# Reading a nanobody interface on L-rhamnose mutarotase

A tryptophan sits in a short loop between helices of our target, an L-rhamnose mutarotase from the Terrabacteria group. The binder is a nanobody with three variable loops, CDR1 to CDR3. Every structure and every effect on binding here is computed from a prediction of the interface, not measured.

Target sequence: MKIGLHTRLKPGAEERYEEYHRAVWPEVLEGIRRVGISKYVIFRDGLDLFHFIECDDYDHAIAELARSPLNQKWEAEMAPMTTVAHDFSGKGSDRMSLIFEL

Starting nanobody: EVQLLESGGGEVQPGGSLRLSCAASGFTINKYTVSWYRQAPGKQREWVSTISLYGGTLYAESVKGRFTISRDNAKNTLYLQMSSLRAEDTAVYYCARYVIIITRNSARADTVWGQGTLVTVKP

Here is the predicted structure of the unmutated complex.
């Protein structure tokens, strides 16, 4: 599956957000791989963040991450920097439509 | 040159304590995520503890409550205070610096490992 997400930063949070992602906790990365995410890319344009994810079963992956104390701790570090955060509830409020694939 | 040098390993009785040190050179330790790993003979290297660049700490479940990670920024040194040591804690302990190097169009993980220091908990 290919998943596109749209999240958004607070003004002034750009540099700190990028610093966190250059120094991502290796255990967070391992947790992401363990739930079946094989690729995760984030692009930033101004305050807008665009996430591209490849996985076998996204609904399963986010349900497992939502229950993970490690992911919860990571998301707590991200929350002060965002006005629109990644949705782990399964409602898909951050999901973009896939409109083309080559 | 980026280097990490562990010290403080040795033999200890069960229930005892040791403090491991990891001297960093070629980089500023509080600008990176730094971690302790360990490898027992014949086993895979396993994660022990992490301190993030902003000072948050994480522990493997097997060591939580017994081990404490810390750093001294003035000495550019990472520490692992180990207490209530058990036979299963016997391993070579490594410190590691993890970073994702990002350019406009690419990213790659870069991990620098120390040489390791041996901790032996007597049976």
């Amino acid at each position: 599956m290919k998943i596109g997400l749209h999240t958004r930063l607070k003004p002034g949070a750009e540099e700190r957000y990028e610093e966190y992602h250059r120094a991502v906790w290796p255990e967070v990365l391992e947790g992401i791989r363990r739930v079946g995410i094989s690729k995760y890319v984030i692009f930033r344009d101004g305050l807008d963040l665009f996430h591209f994810i490849e996985c076998d079963d996204y609904d399963h992956a986010i349900a497992e991450l939502a229950r993970s104390p490690l992911n919860q701790k990571w998301e707590a570090e991200m929350a002060p920097m965002t006005t629109v955060a990644h949705d782990f509830s399964g409602k898909g409020s951050d999901r973009m439509s896939l409109i083309f694939e080559l | 040159e980026v280097q990490l040098l562990e010290s403080g390993g040795g033999e200890v009785q069960p229930g005892g304590s040791l403090r491991l040190s990891c001297a960093a050179s070629g980089f500023t330790i509080n600008k990176y995520t730094v971690s302790w790993y360990r490898q027992a003979p014949g086993k895979q290297r396993e994660w022990v503890s992490t301190i993030s660049l902003y000072g948050g700490t994480l522990y493997a479940e097997s060591v939580k409550g017994r081990f404490t990670i810390s750093r001294d920024n003035a000495k550019n040194t990472l520490y692992l205070q180990m207490s209530s040591l058990r036979a299963e804690d016997t391993a070579v302990y490594y410190c590691a610096r993890y970073v994702i190097i990002i350019t406009r169009n690419s990213a790659r993980a870069d991990t620098v490992w120390g040489q390791g220091t041996l901790v032996t908990v007597k049976p």

Residues are numbered sequentially along each chain, not by an antibody scheme. Each step makes swaps in the best design so far and is compared with it. Swaps are always in the binder, and carry forward only where stated.

## CDR2 and the target's loop

Step 1. What do S52T, Y54H and L58D, all in CDR2, do to the starting design?

Result: The variant is predicted to bind worse. Neither design can be placed reliably on the target, so contacts cannot explain the difference.

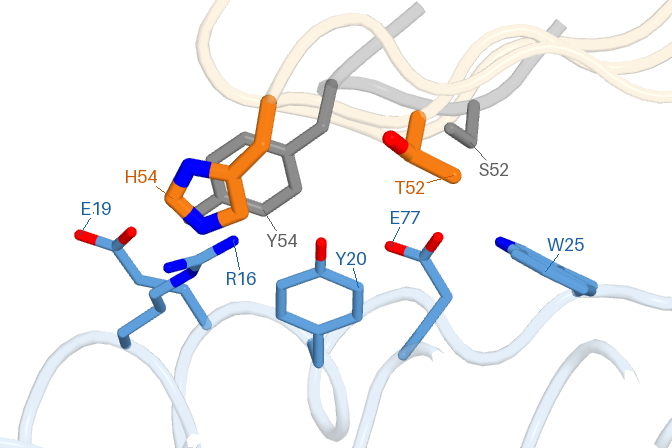
Y54H and S52T near target R16, E19, Y20, W25 and E77, with old side chains gray, new ones orange and target residues blue. Throughout, dashed lines are the polar contacts of just the one model drawn; the text counts only contacts that most of the models share.

Step 2. What happens with T50L in CDR2?

Result: Computed binding goes up, and L50 is kept. The nanobody now takes a defined position, with L50 against target W25. Leucine probably suits the broad indole ring better than the smaller, polar threonine.

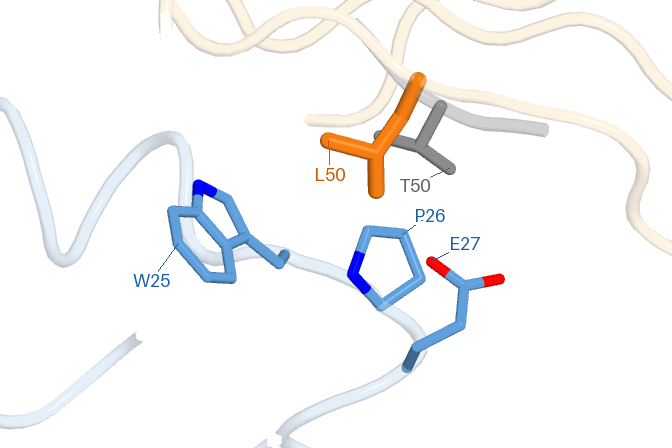
T50L beside target W25, P26 and E27.

## Binder loops along the target's helices

Step 3. How does the design respond to L53F in CDR2 and I100F in CDR3?

Result: Predicted affinity decreases sharply. L53 lay against target E19, Y20 and A23, while I100 touched target V24 and shared a backbone-to-backbone hydrogen bond with R22. The variant has no reliable placement, perhaps because the rings are too bulky.

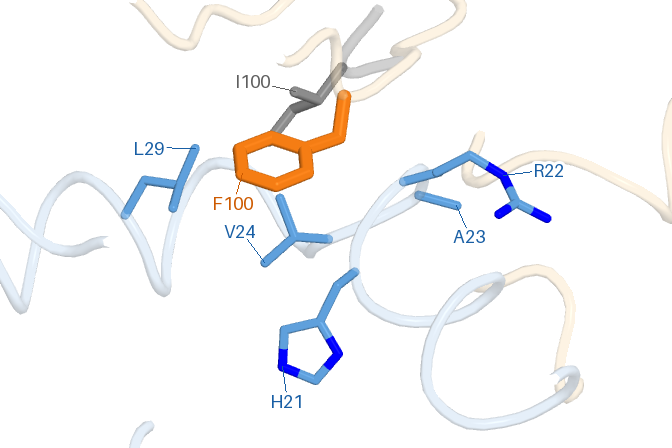
I100F laid onto the earlier pose, near target R22, A23 and V24.

Step 4. What about Y32W in CDR1 together with L50H?

Result: The modelled interface deteriorates greatly. Y32 only grazed target A23, L50 rested on target W25, and the variant's position is uncertain. Losing the leucine is a plausible cause, given step 2, but the larger ring at 32 may contribute.

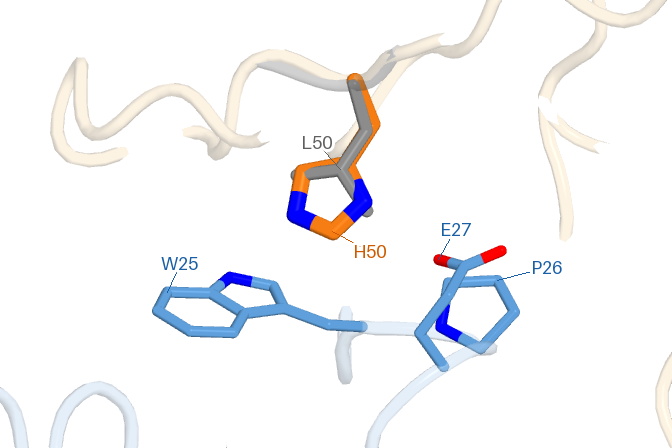
L50H laid onto the earlier pose, beside target W25, P26 and E27.

Step 5. What comes of Y98F, which removes a hydroxyl from CDR3?

Result: Computed binding goes down steeply. Y98 lay against target P26 and L29, and the variant finds no convincing fit. Phenylalanine could pack similarly, so these contacts do not explain the drop.

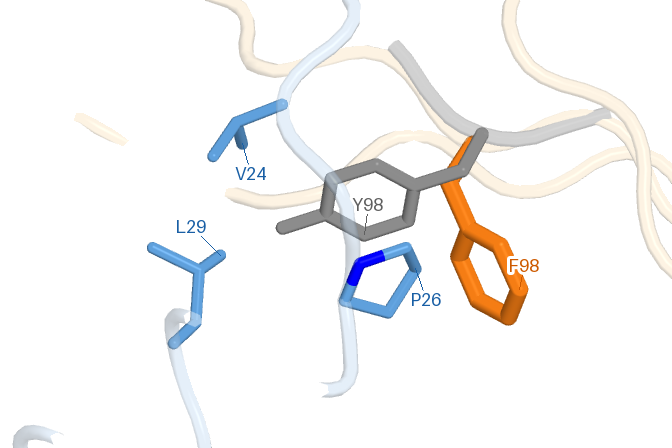
Y98F laid onto the earlier pose, near target V24, P26 and L29.

Step 6. How does Y54W in CDR2 fare?

Result: It is predicted to bind worse. Y54 leaned on target R16 and Y20 and hydrogen-bonded to E19, whereas the variant cannot be placed with confidence. Tryptophan probably cannot reproduce tyrosine's arrangement of ring and polar tip.

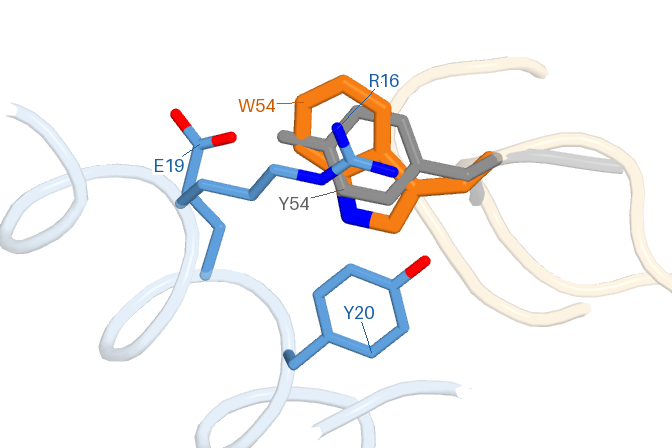
Y54W near target R16, E19 and Y20.

## CDR2 and CDR3 across the site

Step 7. What follows from S52G in CDR2 with Y98F and D110E in CDR3?

Result: Predicted affinity decreases greatly. S52 touched target W25, D110 had no lasting partner, and the variant has no dependable pose. Y98F alone gave a large drop, so we learn little about its companions.

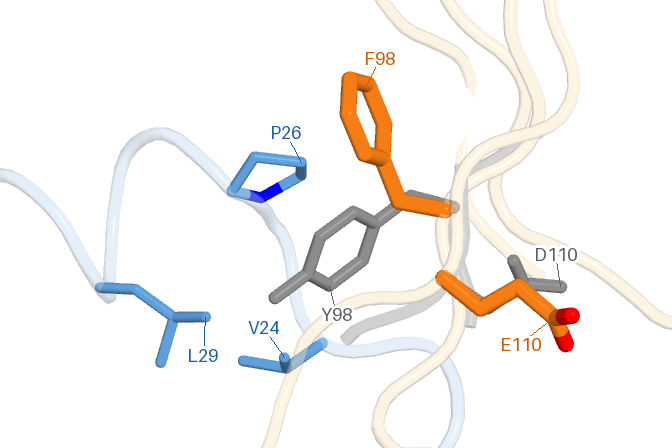
Y98F and D110E laid onto the earlier pose, with target V24, P26 and L29.

Step 8. What follows from G56T in CDR2 with Y98F and A109E in CDR3?

Result: The modelled interface improves greatly, and all three swaps are kept. Neither G56 nor A109 had a consistent partner. Now T56 touches target W25 and hydrogen-bonds to E77, while E109 forms a salt bridge with target R33. F98 retains the packing against target P26 and L29, though binder W47 loses its hydrogen bond to target E27.

The new polar links may anchor both loops, but no swap can take the credit alone. Notice that Y98F, costly by itself, is accommodated in this company.

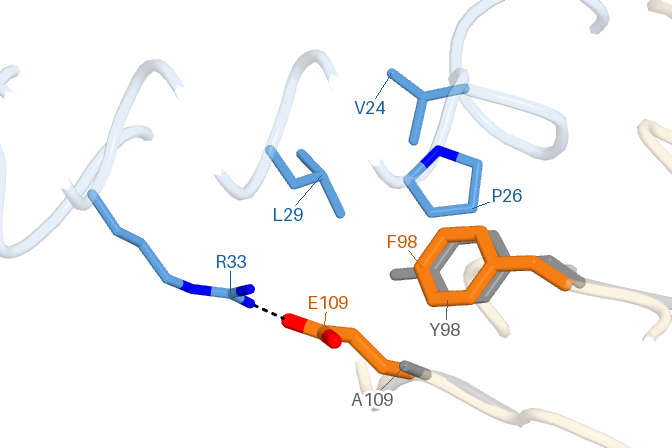
Y98F and A109E near target V24, P26, L29 and R33.

Step 9. Where do L50A and L58K, both in CDR2, take the design?

Result: It is predicted to bind far worse. Both leucines touched target W25, and L58 also met target L70 and K73. No clear pose remains. Alanine may leave the indole uncovered, and lysine may be repelled by K73.

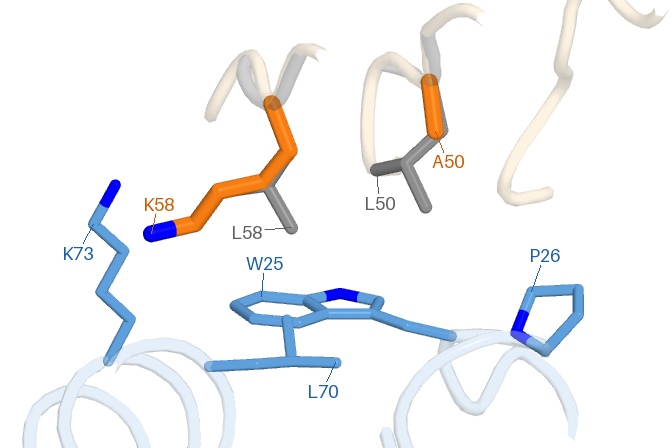
L58K and L50A laid onto the earlier pose, near target W25, L70 and K73.

## CDR1 and the neighbouring loops

Step 10. What is the effect of T33F in CDR1 with V99E and E109K in CDR3?

Result: Computed binding goes down sharply. T33 hydrogen-bonded to the backbone of target A23, V99 touched target R22, and E109 paired with target R33. The variant's placement is unreliable. Phenylalanine cannot supply that hydrogen bond and lysine reverses the charge, so either could be responsible.

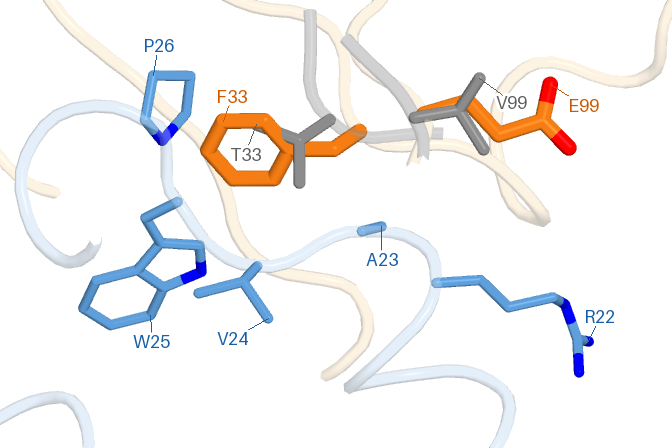
T33F and V99E near target R22, A23, V24, W25 and P26.

Step 11. And what of T33I, L53R and E109D?

Result: Predicted affinity decreases steeply, leaving no trustworthy pose. Isoleucine lacks the hydroxyl that reached target A23, arginine brings a long, charged chain where leucine met target E19 and A23, and aspartate may fall short of target R33. Any of these could matter.

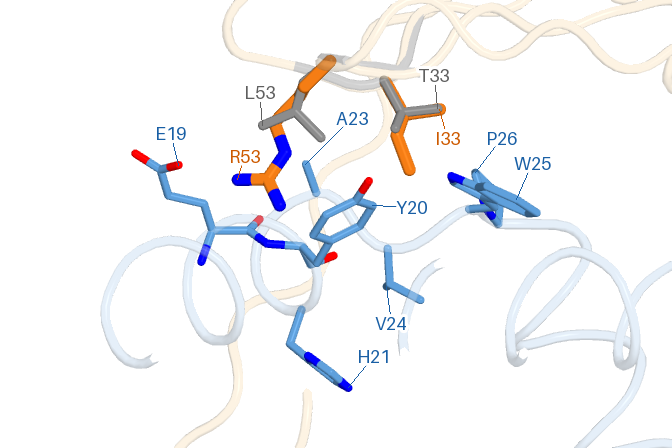
T33I and L53R laid onto the earlier pose, near target E19, Y20, A23 and P26.

Step 12. How do T33F and Y54I behave together?

Result: The modelled interface deteriorates greatly, and the binder's position becomes uncertain. The swaps remove the hydroxyls that bonded to target A23 and E19, which nonpolar side chains probably cannot make up for.

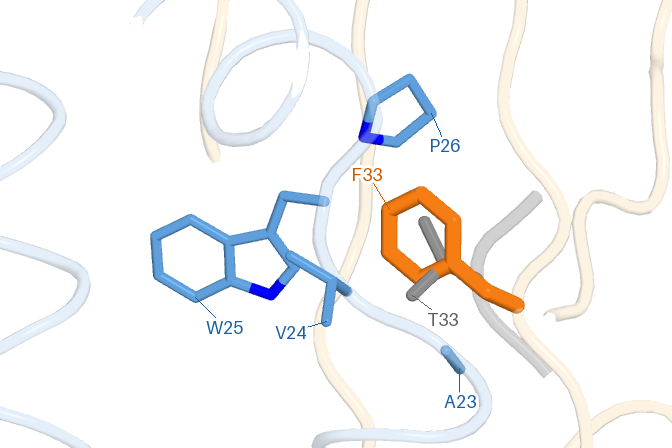
T33F beside target A23, V24, W25 and P26.

Step 13. What if T33I is paired with L53F?

Result: The variant is predicted to bind far worse. I33 rests against target A23 and P26 without threonine's hydrogen bond, and F53 keeps leucine's contact with target E19 but not A23. The new packing apparently fails to repay these losses.

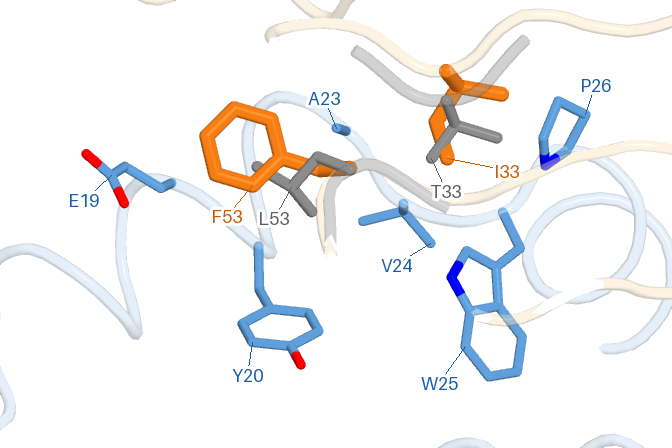
T33I and L53F near target E19, Y20, A23 and P26.

## Around the target's tryptophan and proline

Step 14. What does F98R do in CDR3?

Result: Computed binding goes down a long way. Arginine still touches target P26, but gives up L29 and brings its positive charge near target R33. Binder L53, V99 and I100 also lose packing, suggesting that repulsion or poorer fit unsettles the wider interface.

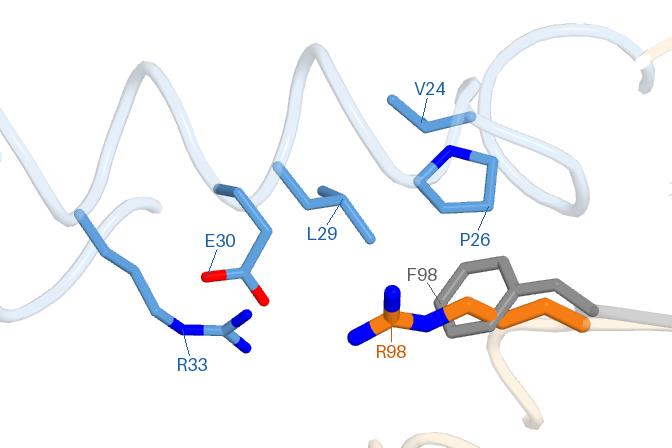
F98R near target P26, L29, E30 and R33.

Step 15. How does the design take T56Q in CDR2 and V99P in CDR3?

Result: Predicted affinity decreases sharply. T56 met target W25 and E77, V99 met target R22, and the variant has no convincing placement. Glutamine may be too long, or proline may distort the backbone beside binder I100.

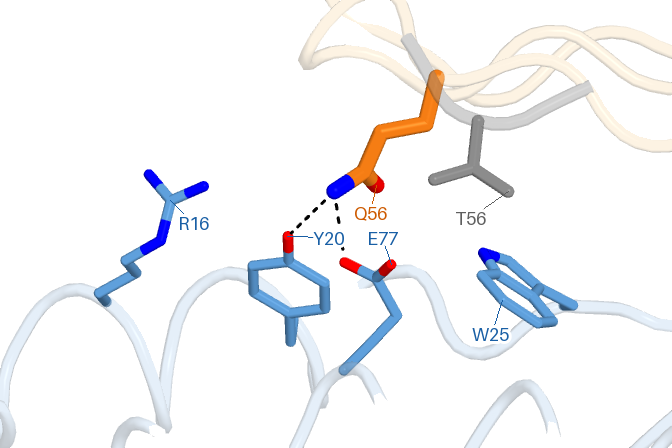
T56Q near target R16, Y20, W25 and E77.

Step 16. What happens with S52G in CDR2 and V99Q in CDR3?

Result: Predicted affinity increases, and both swaps are kept. Where S52 and V99 pressed against target W25 and R22 respectively, their replacements only brush them, while binder E109 gains contact with target L29. The loops may settle differently, but the contacts do not clearly explain the gain.

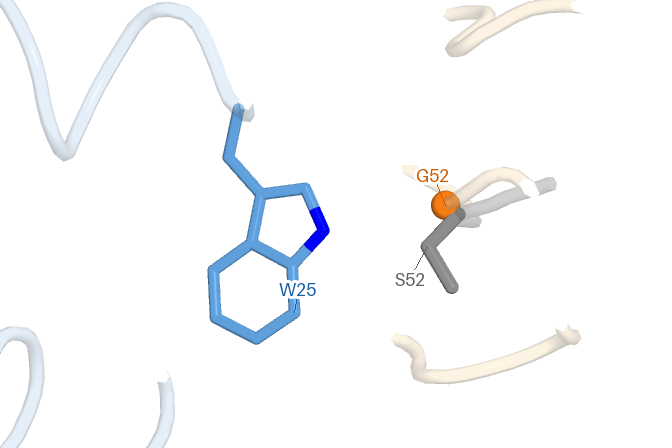
S52G beside target W25.

Step 17. What does F98M do in CDR3?

Result: Computed binding goes down. F98 spanned target V24, P26 and L29, whereas methionine reaches only P26, and binder L53 loses target A23. A flat ring seems to cover this patch better than a flexible chain.

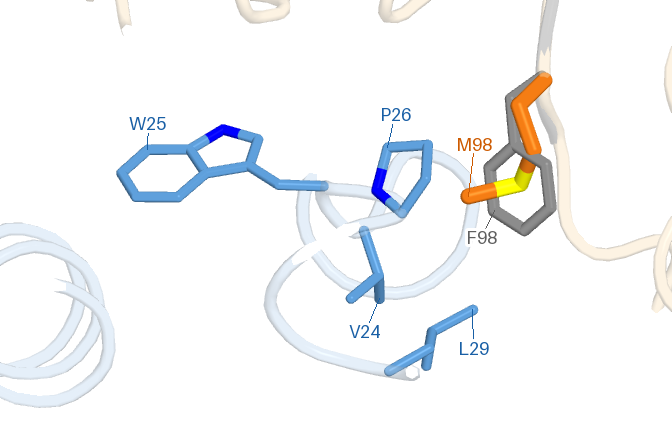
F98M near target V24, W25, P26 and L29.

Step 18. What comes of L58F in CDR2 with Q99R and I102T in CDR3?

Result: The modelled interface deteriorates. F58 keeps target K73 but trades W25 for L70. R99 grazes target R22 as glutamine did, while T102 loses isoleucine's faint touch there. Binder Y37 gains a hydrogen bond to target E27, but binder E109 leaves target L29. The lost packing may outweigh the gains.

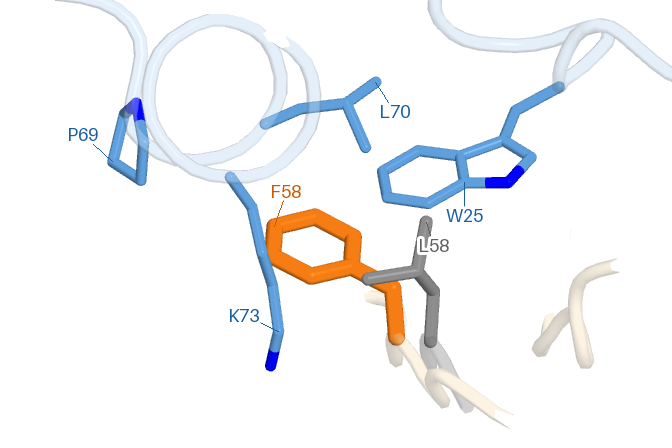
L58F near target W25, P69, L70 and K73.

## The whole interface

The best design overall carries T50L, S52G, G56T, Y98F, V99Q and A109E. It is predicted to bind far better than the start, with moderate confidence in the modelled interface.

Final nanobody: EVQLLESGGGEVQPGGSLRLSCAASGFTINKYTVSWYRQAPGKQREWVSLIGLYGTTLYAESVKGRFTISRDNAKNTLYLQMSSLRAEDTAVYYCARFQIIITRNSAREDTVWGQGTLVTVKP

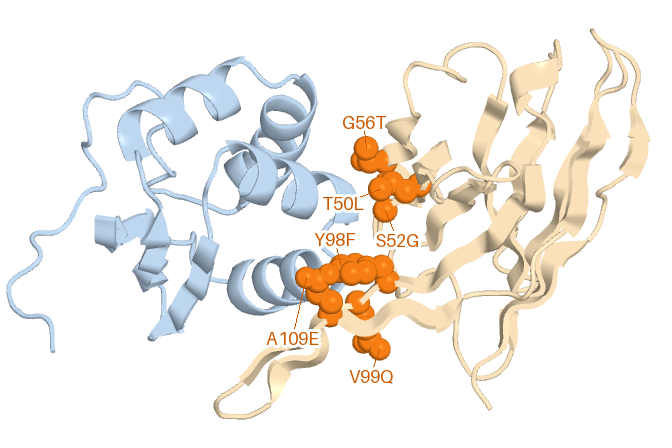
The final complex, with the target pale blue, the binder pale orange and side chains that differ from the start as orange spheres.

What does this target want from a binder? The predictions favor nonpolar cover for its W25, supplied by binder L50, L58 and T56, with L50 the only gain shown by a lone swap. They favor a ring at binder position 98 over target V24, P26 and L29, flanked elsewhere by aliphatic side chains at 53 and 100.

Around this core, they favor well-matched polar links: binder T33 to the backbone of target A23, Y54 to target E19, T56 to target E77, the I100 backbone to target R22, and E109 to target R33.

They disfavor arginine or methionine at binder position 98 and tryptophan at 54. Combined swaps also warn, less directly, against replacing the leucines at 50, 53 and 58, removing the hydroxyl at 33, or shortening or reversing the charged side chain at 109.